# Mutating a nanobody against an archaeal MIP18 family-like protein

The target is an MIP18 family-like domain-containing protein from Archaea.

Target sequence: MSGGAMSEKKRRASLLQVASLLKAWPEPHGQNELNIKAVDLNDGLLRIAIEPSRSQCPCCLLDLAYLRTKLAKKKGIDNVHIEVMGVPAANRWTKSLNR

Starting nanobody: EVQLVESGGGVVQPGGSLRLSCAASGSISSNNFMAWYRQAPGKQRELVALIFPGGTTDSADSVKGRFTISRVNAKDTVYLQMNSLRPEDTALYYCYMADLGRPGGPDYWGQGTLVTVSS

Modelled complex:
Amino acid sequence: MSGGAMSEKKRRASLLQVASLLKAWPEPHGQNELNIKAVDLNDGLLRIAIEPSRSQCPCCLLDLAYLRTKLAKKKGIDNVHIEVMGVPAANRWTKSLNR
Amino acid sequence: EVQLVESGGGVVQPGGSLRLSCAASGSISSNNFMAWYRQAPGKQRELVALIFPGGTTDSADSVKGRFTISRVNAKDTVYLQMNSLRPEDTALYYCYMADLGRPGGPDYWGQGTLVTVSS
């Protein structure tokens, strides 16, 4: 149980860092491109569900790849899975982002 | 512009319960990060509980098992159920919100609602 308590303390700190980063993340092209639909962190795996506001924006998907890299550097985060939803080819983009 | 309106604070005896509410007014998406913070006199503000879009929650060790954060579906209202209150829970409780559906937007704080736990 002591390991669980330490993990929960790190989890809270990591979740606060995620919220701060997502709040401050600049939109590509200065427009409202992304919608954050869910955030979850368990055992160092961060899962984020995102519904892009534009279905055909390659720059937005490259921006998501960069976002994934920055999130993976945060303390308490070992891996990041970004789930893309609500656009054509969402499954292909999700697979590409999470390689 | 968003305004956060807290309510539910008051004076209770040790062991008592209170339910705080935080309602957001204005144009904000239902996909937001919300949290409760508290600040006792002469102390630094501290996180009490947080909730993400999709329902993920967490809370401070000092209140775990006693306080529960929740949200009413797509409404811009978050609650903090406080049970088994102790004198050390006495503080001004603040609601915080950041709209994750529009990254880069400002964050918002409520005015605070006072909770006093005394015999």

Every structure and binding outcome here is a computed prediction, with no laboratory measurement behind it.

## Step 1: D58→S

What happens when a serine replaces an aspartate in the binder's CDR2? Predicted affinity increases. D58 forms a salt bridge with target R11 and rests against target R12. Serine gives up the bridge, keeps the R12 contact and hydrogen-bonds to target E8. Nearby, framework D61 and K64 no longer sit close to like charges on the target, which may help. This variant becomes the parent sequence, the best so far, on which further mutations are made.

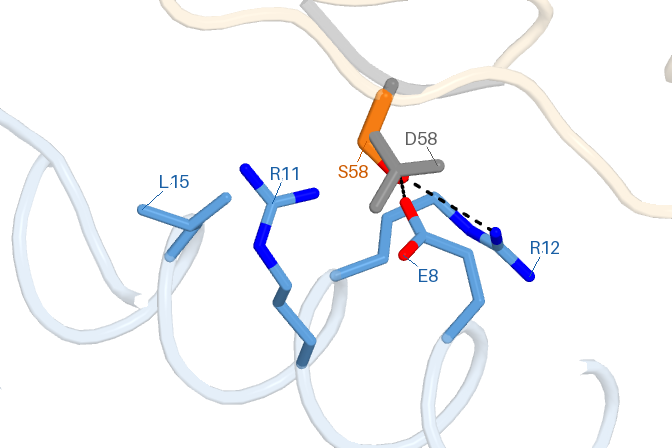
D58→S beside target E8, R11 and R12, with the old side chain gray, the new one orange and target residues blue. In every panel, a dashed line is a polar contact in that particular model; some don't hold up in repeat predictions, and the text doesn't count them.

## Step 2: S58→N

How does asparagine do in the same spot? It scores far below the parent sequence. N58 keeps serine's contacts and adds a hydrogen bond to target R12, so the contacts do not explain the drop. Perhaps this site prefers a smaller side chain. S58 stays.

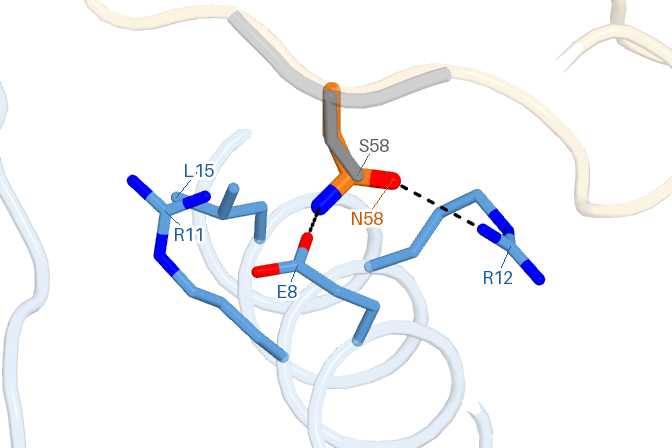
S58→N with target E8, R11, R12 and L15.

## Step 3: A98→L + R102→Y

What if CDR3 gains a leucine and trades an arginine for tyrosine? The pair is predicted to strengthen binding, and both enter the parent sequence. L98 keeps alanine's contact with target K23 and also reaches A19 on the same helix. Y102 lies against target E33, whereas arginine only grazed target K23 and N32. Fuller packing is a plausible cause, though neither mutation can be credited alone.

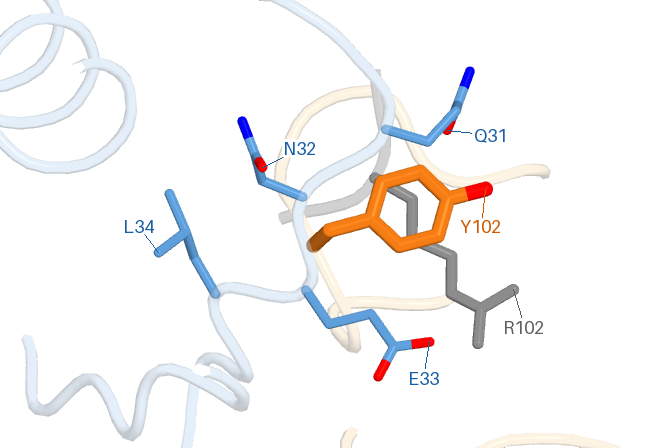
R102→Y near target N32, E33 and L34, with the old binder overlaid on the new pose.

## Step 4: S58→D + Y102→S

Suppose aspartate returns to CDR2 while the CDR3 tyrosine shrinks to serine? Predicted affinity is lower, and neither is kept. D58 regains the salt bridge with target R11 but loses the hydrogen bond to target E8, and binder K64 again approaches the positive target R12. S102 lets go of target E33. The result agrees with step 1, although either mutation could contribute.

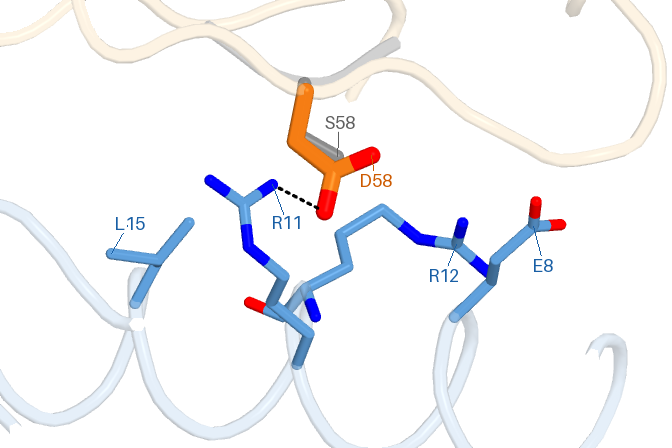
S58→D among target E8, R11, R12 and L15.

## Step 5: G54→W + T57→D + G101→I

What comes of enlarging a glycine in both CDR2 and CDR3 while adding an acid to CDR2? The variant is expected to be a much weaker binder and is dropped. In the parent sequence, G54 skims target K37 and A38, G101 skims target E33 to N35, and the backbone of T57 hydrogen-bonds to target R11. The variant cannot be placed reliably on the target. Crowding or lost glycine flexibility could be responsible.

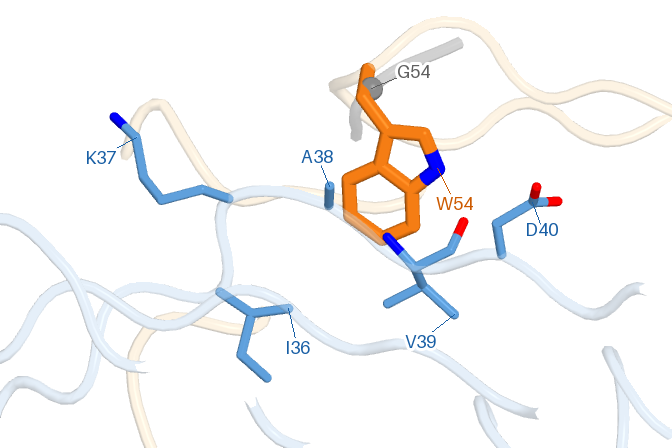
G54→W near target K37 and A38, with the variant superimposed on the earlier pose.

## Step 6: L100→W

How does tryptophan compare with leucine at this CDR3 position? Predicted affinity decreases sharply, so leucine remains. L100 nestles against target L22 and I36 and makes a main-chain hydrogen bond with the latter. With tryptophan, no dependable binding arrangement emerges. Both residues are hydrophobic, which suggests that the large, rigid ring is a poor fit.

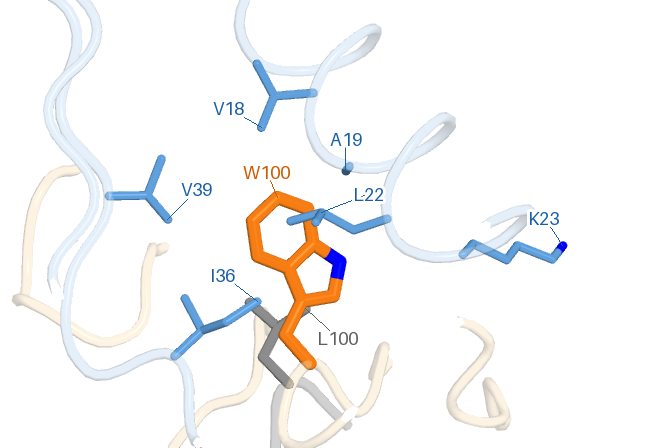
L100→W set onto the earlier pose, beside target L22, K23 and I36.

## Step 7: G101→F

And an aromatic ring one position further along CDR3? Predicted affinity is essentially unchanged. Where glycine hardly met the target, F101 contacts target E33 and N35 and forms main-chain hydrogen bonds with target L34 and N35. Extra contacts evidently need not bring a net gain, and the parent sequence keeps G101.

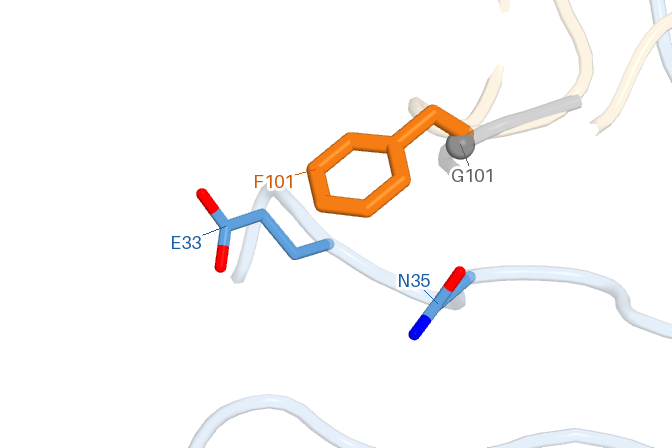
G101→F with target E33 and N35.

## Step 8: F33→V

What follows when a CDR1 phenylalanine becomes valine? The mutation is predicted to weaken binding greatly and is discarded. F33 covers target A19, which valine scarcely reaches. Binder L47 and L50 also lose contact with target L16 and L15, respectively, and binder N31 changes partners. The ring probably fills the space over the small alanine and supports the surrounding hydrophobic patch.

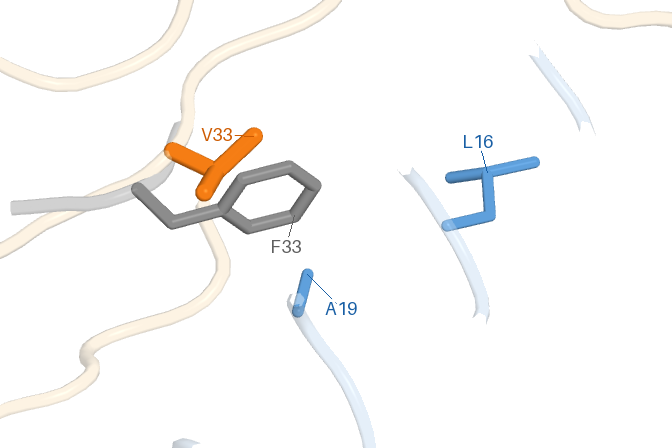
F33→V opposite target L16 and A19.

## Step 9: L98→Y

What does tyrosine do in place of this CDR3 leucine? It scores below the parent sequence, which retains L98. Tyrosine still touches target K23 and adds a hydrogen bond to its backbone, but loses target A19. Binder L100 also loses its main-chain bond to target I36, so the larger ring may be nudging the loop out of position.

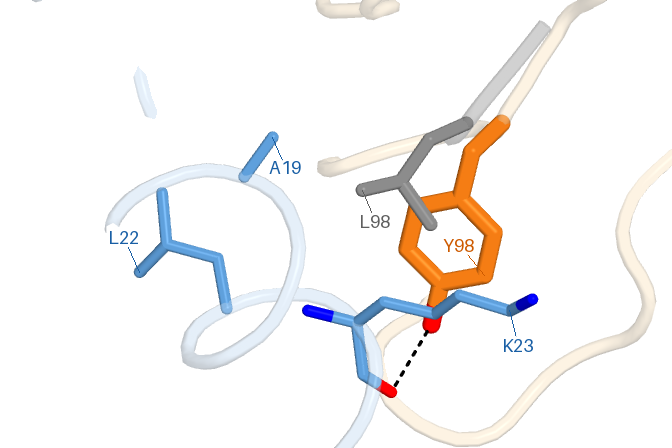
L98→Y alongside target A19, L22 and K23.

## Step 10: S58→I + L100→S + P103→D

What if CDR2 becomes more hydrophobic and CDR3 more polar? Predicted affinity is far lower, and all three are set aside. The mutations remove the hydroxyl that bonds to target E8 and R12, the leucine against target L22 and I36, and the proline against target W25 and L34. Each looks chemically mismatched, but without a trustworthy model of the complex their effects cannot be separated.

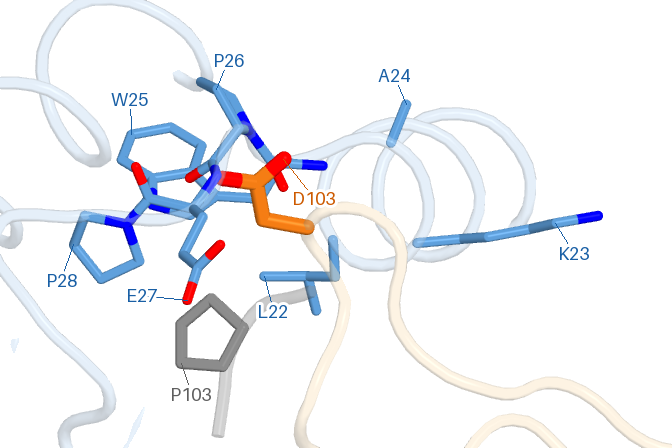
P103→D placed on the earlier pose, near target A24, W25 and P26.

## Step 11: F33→W + G101→Y

How do larger aromatic residues fare in CDR1 and CDR3 together? This variant scores far below the parent sequence and goes no further. Its position on the target is uncertain, so F33's contact with target A19 has no clear replacement. Since position 101 accepted a ring in step 7, tryptophan is the likelier problem, although tyrosine's hydroxyl could also matter.

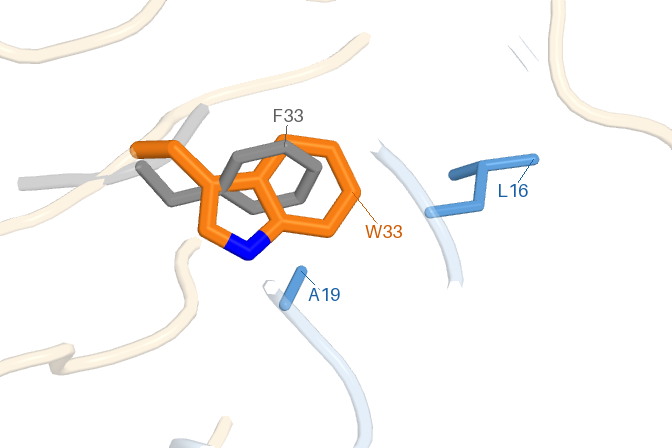
F33→W overlaid on the earlier pose, with target L16 and A19.

## Step 12: F52→Y + P103→L

What is the effect of adding a hydroxyl in CDR2 and swapping a CDR3 proline for leucine? Predicted affinity decreases steeply, and neither is adopted. No convincing complex is found. F52 sits among target L15, A19 and V39, a nonpolar setting where a hydroxyl might lack a partner. P103, against target W25 and L34, may hold its loop in shape. Either loss could account for the result.

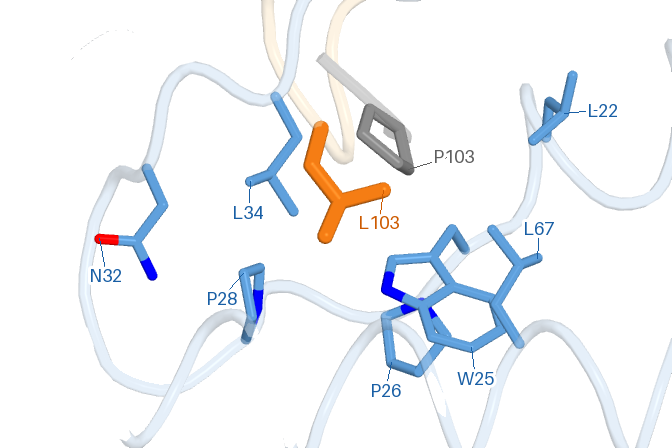
P103→L mapped onto the earlier pose, near target W25, P26 and L34.

## Step 13: Y102→L

Does it matter whether this CDR3 residue is tyrosine or leucine? The two score about level. L102 gives up target E33 and only brushes target L34, while binder P103 leaves target W25. Those contacts seem to contribute little in this arrangement of the loop. The parent sequence keeps Y102.

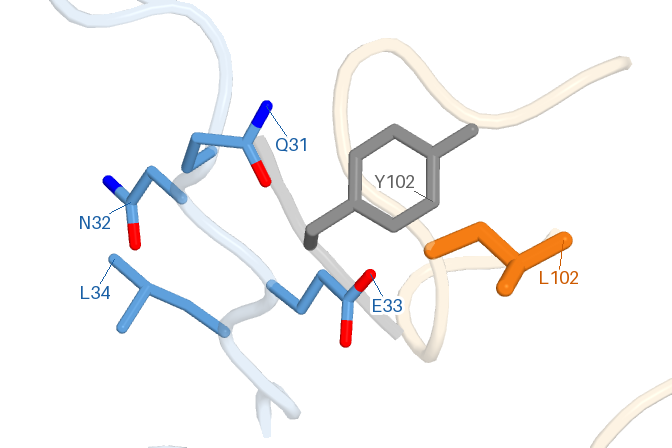
Y102→L beside target N32, E33 and L34.

## Step 14: P53→L

What about leucine for the proline in CDR2? A far weaker binder is expected, so proline is retained. P53 leans on target K37 and makes a main-chain hydrogen bond with target V39, whereas the leucine variant has no well-defined placement. Proline's constrained backbone may shape CDR2 to meet this strand.

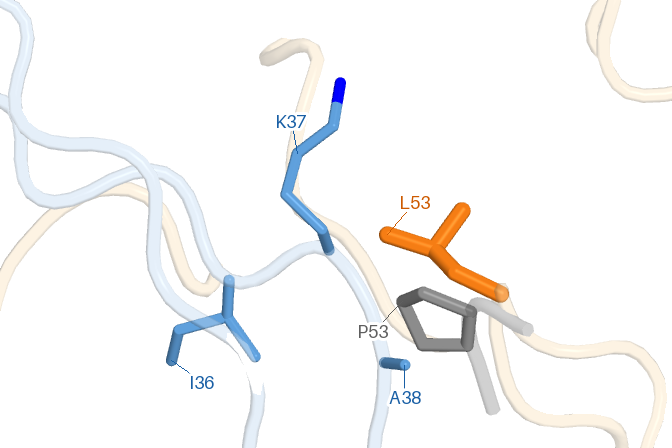
P53→L superimposed on the earlier pose, with target I36, K37 and A38.

## Step 15: D99→P + G101→F + Y102→S

What happens when CDR3 takes a proline, a phenylalanine and a serine at once? Predicted affinity is higher, and all three join the parent sequence. F101 now lies among target L22, W25, E27, L34 and I36, with a main-chain hydrogen bond to L22. S102 leaves target E33 and bonds to target K23 through both backbone and side chain. P99, like the aspartate before it, has little direct contact.

Elsewhere, binder N31 leaves target K37 and bonds to the backbone of target L34 and I36, while binder L100 loses its main-chain bond to I36. G101→F alone made no difference in step 7, so proline or serine may redirect the ring into this largely hydrophobic site. The gain belongs to the combination.

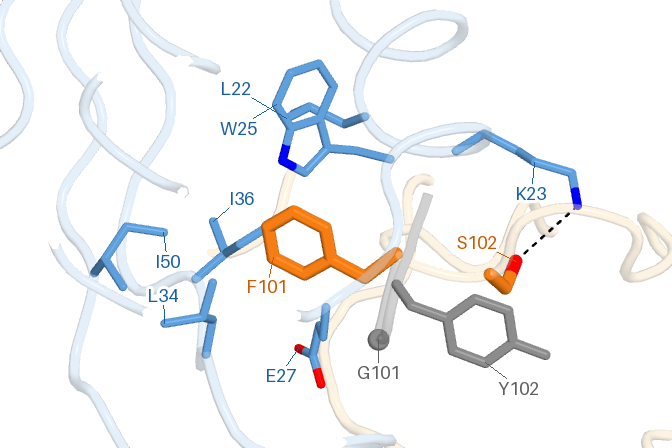
G101→F + Y102→S with target L22, K23, W25, L34 and I36, the old binder overlaid on the new pose.

## Step 16: N31→I

How does isoleucine serve in place of this CDR1 asparagine? It is predicted to weaken binding severely, and N31 stays. The asparagine amide hydrogen-bonds to the backbone of target L34 and I36, which a hydrocarbon side chain cannot do. That loss may be why the variant finds no reliable fit.

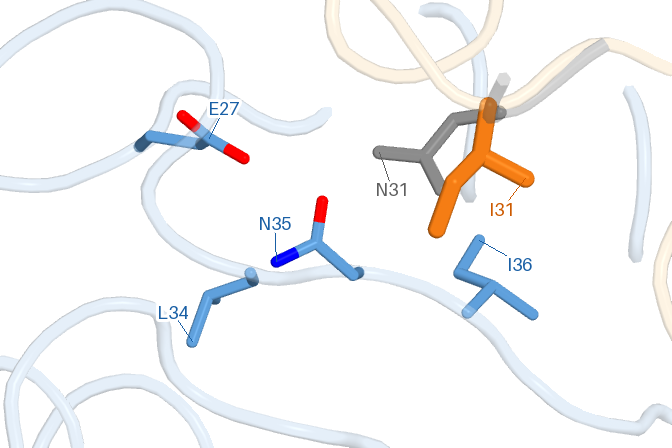
N31→I set onto the earlier pose, beside target L34, N35 and I36.

## Step 17: L98→A + G105→S

Suppose one CDR3 residue reverts to alanine and another becomes serine? Predicted affinity holds roughly steady, so the parent sequence stands. A98 loses target A19 and most of its contact with target K23, while S105 preserves glycine's backbone bond to that lysine. Binder F101 gains contacts with target I50 and L67, which may compensate.

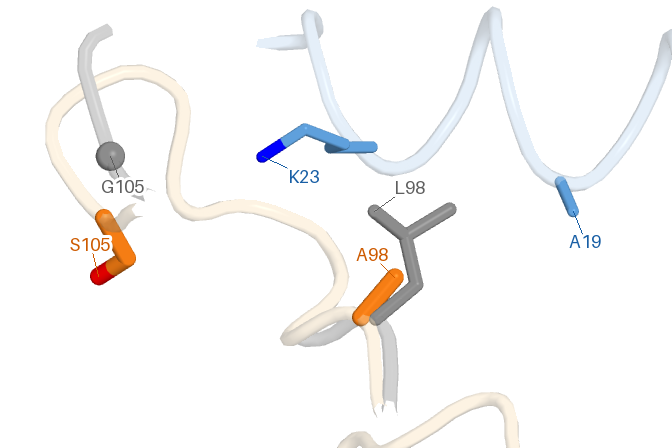
L98→A + G105→S with target A19 and K23.

## Step 18: F33→Q + F101→I

What if phenylalanines in CDR1 and CDR3 give way to glutamine and isoleucine? The pair scores far below the parent sequence and is rejected. The nanobody docks differently: Q33 bonds to target R47 and E83 instead of covering target L16 and A19, and I101 makes no lasting contact. One or both rings probably anchor the earlier orientation.

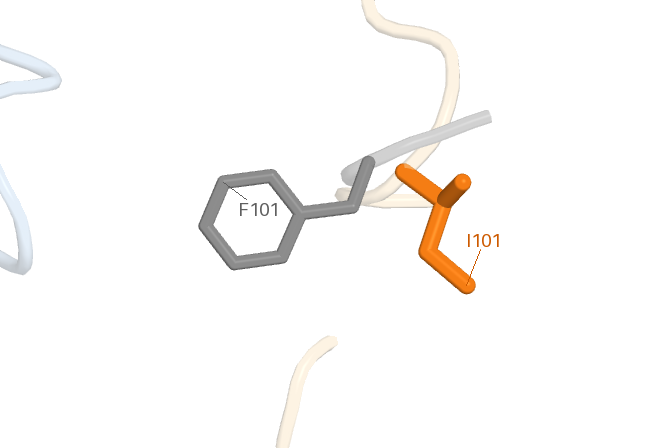
F101→I with the old binder overlaid on the new pose and no target residue near enough to draw.

## Step 19: S59→H

What does histidine change at this CDR2 serine? Predicted affinity is about the same, and S59 is kept. Both residues hydrogen-bond to target R12 through their backbone, which likely explains why the side chain matters little.

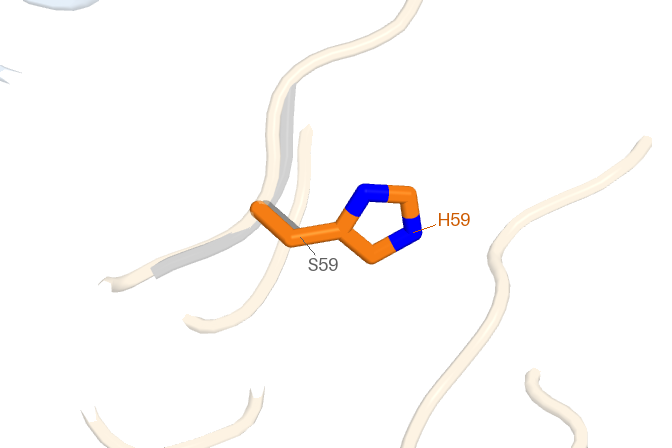
S59→H, with no target residue close enough to show.

## What this target wants from a binder

The best design is the one from step 15, carrying D58→S + A98→L + D99→P + G101→F + R102→S. Its predicted affinity is far higher than the starting nanobody's, and its interface is modelled with confidence.

Final sequence: EVQLVESGGGVVQPGGSLRLSCAASGSISSNNFMAWYRQAPGKQRELVALIFPGGTTSSADSVKGRFTISRVNAKDTVYLQMNSLRPEDTALYYCYMLPLFSPGGPDYWGQGTLVTVSS

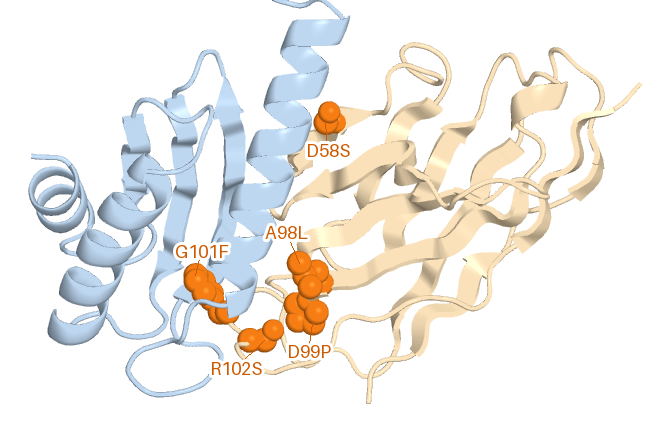
The final complex, with the target pale blue, the binder pale orange and side chains that differ from the start as orange spheres.

The predictions favor closely fitted hydrophobic side chains over the target helix bearing L15, L16, A19 and L22, supplied by binder F33, L47, L50, F52 and L100. They also favor F101 reaching toward target W25, L34 and I36, in a loop that includes P99, S102 and P103. Around this core, the binder does best with an amide at 31 for the target's backbone, proline at 53, and a small, neutral serine at 58 beside target E8 and R12.

Binder position 59 tolerates histidine, and 98 accepts alanine when paired with G105→S. The predictions argue against large rings at 98 or 100, a smaller side chain at 33, aspartate or asparagine at 58, and branched hydrophobic replacements for N31 or P53. On this surface, fit and loop shape appear to count for more than an extra hydrogen bond or salt bridge.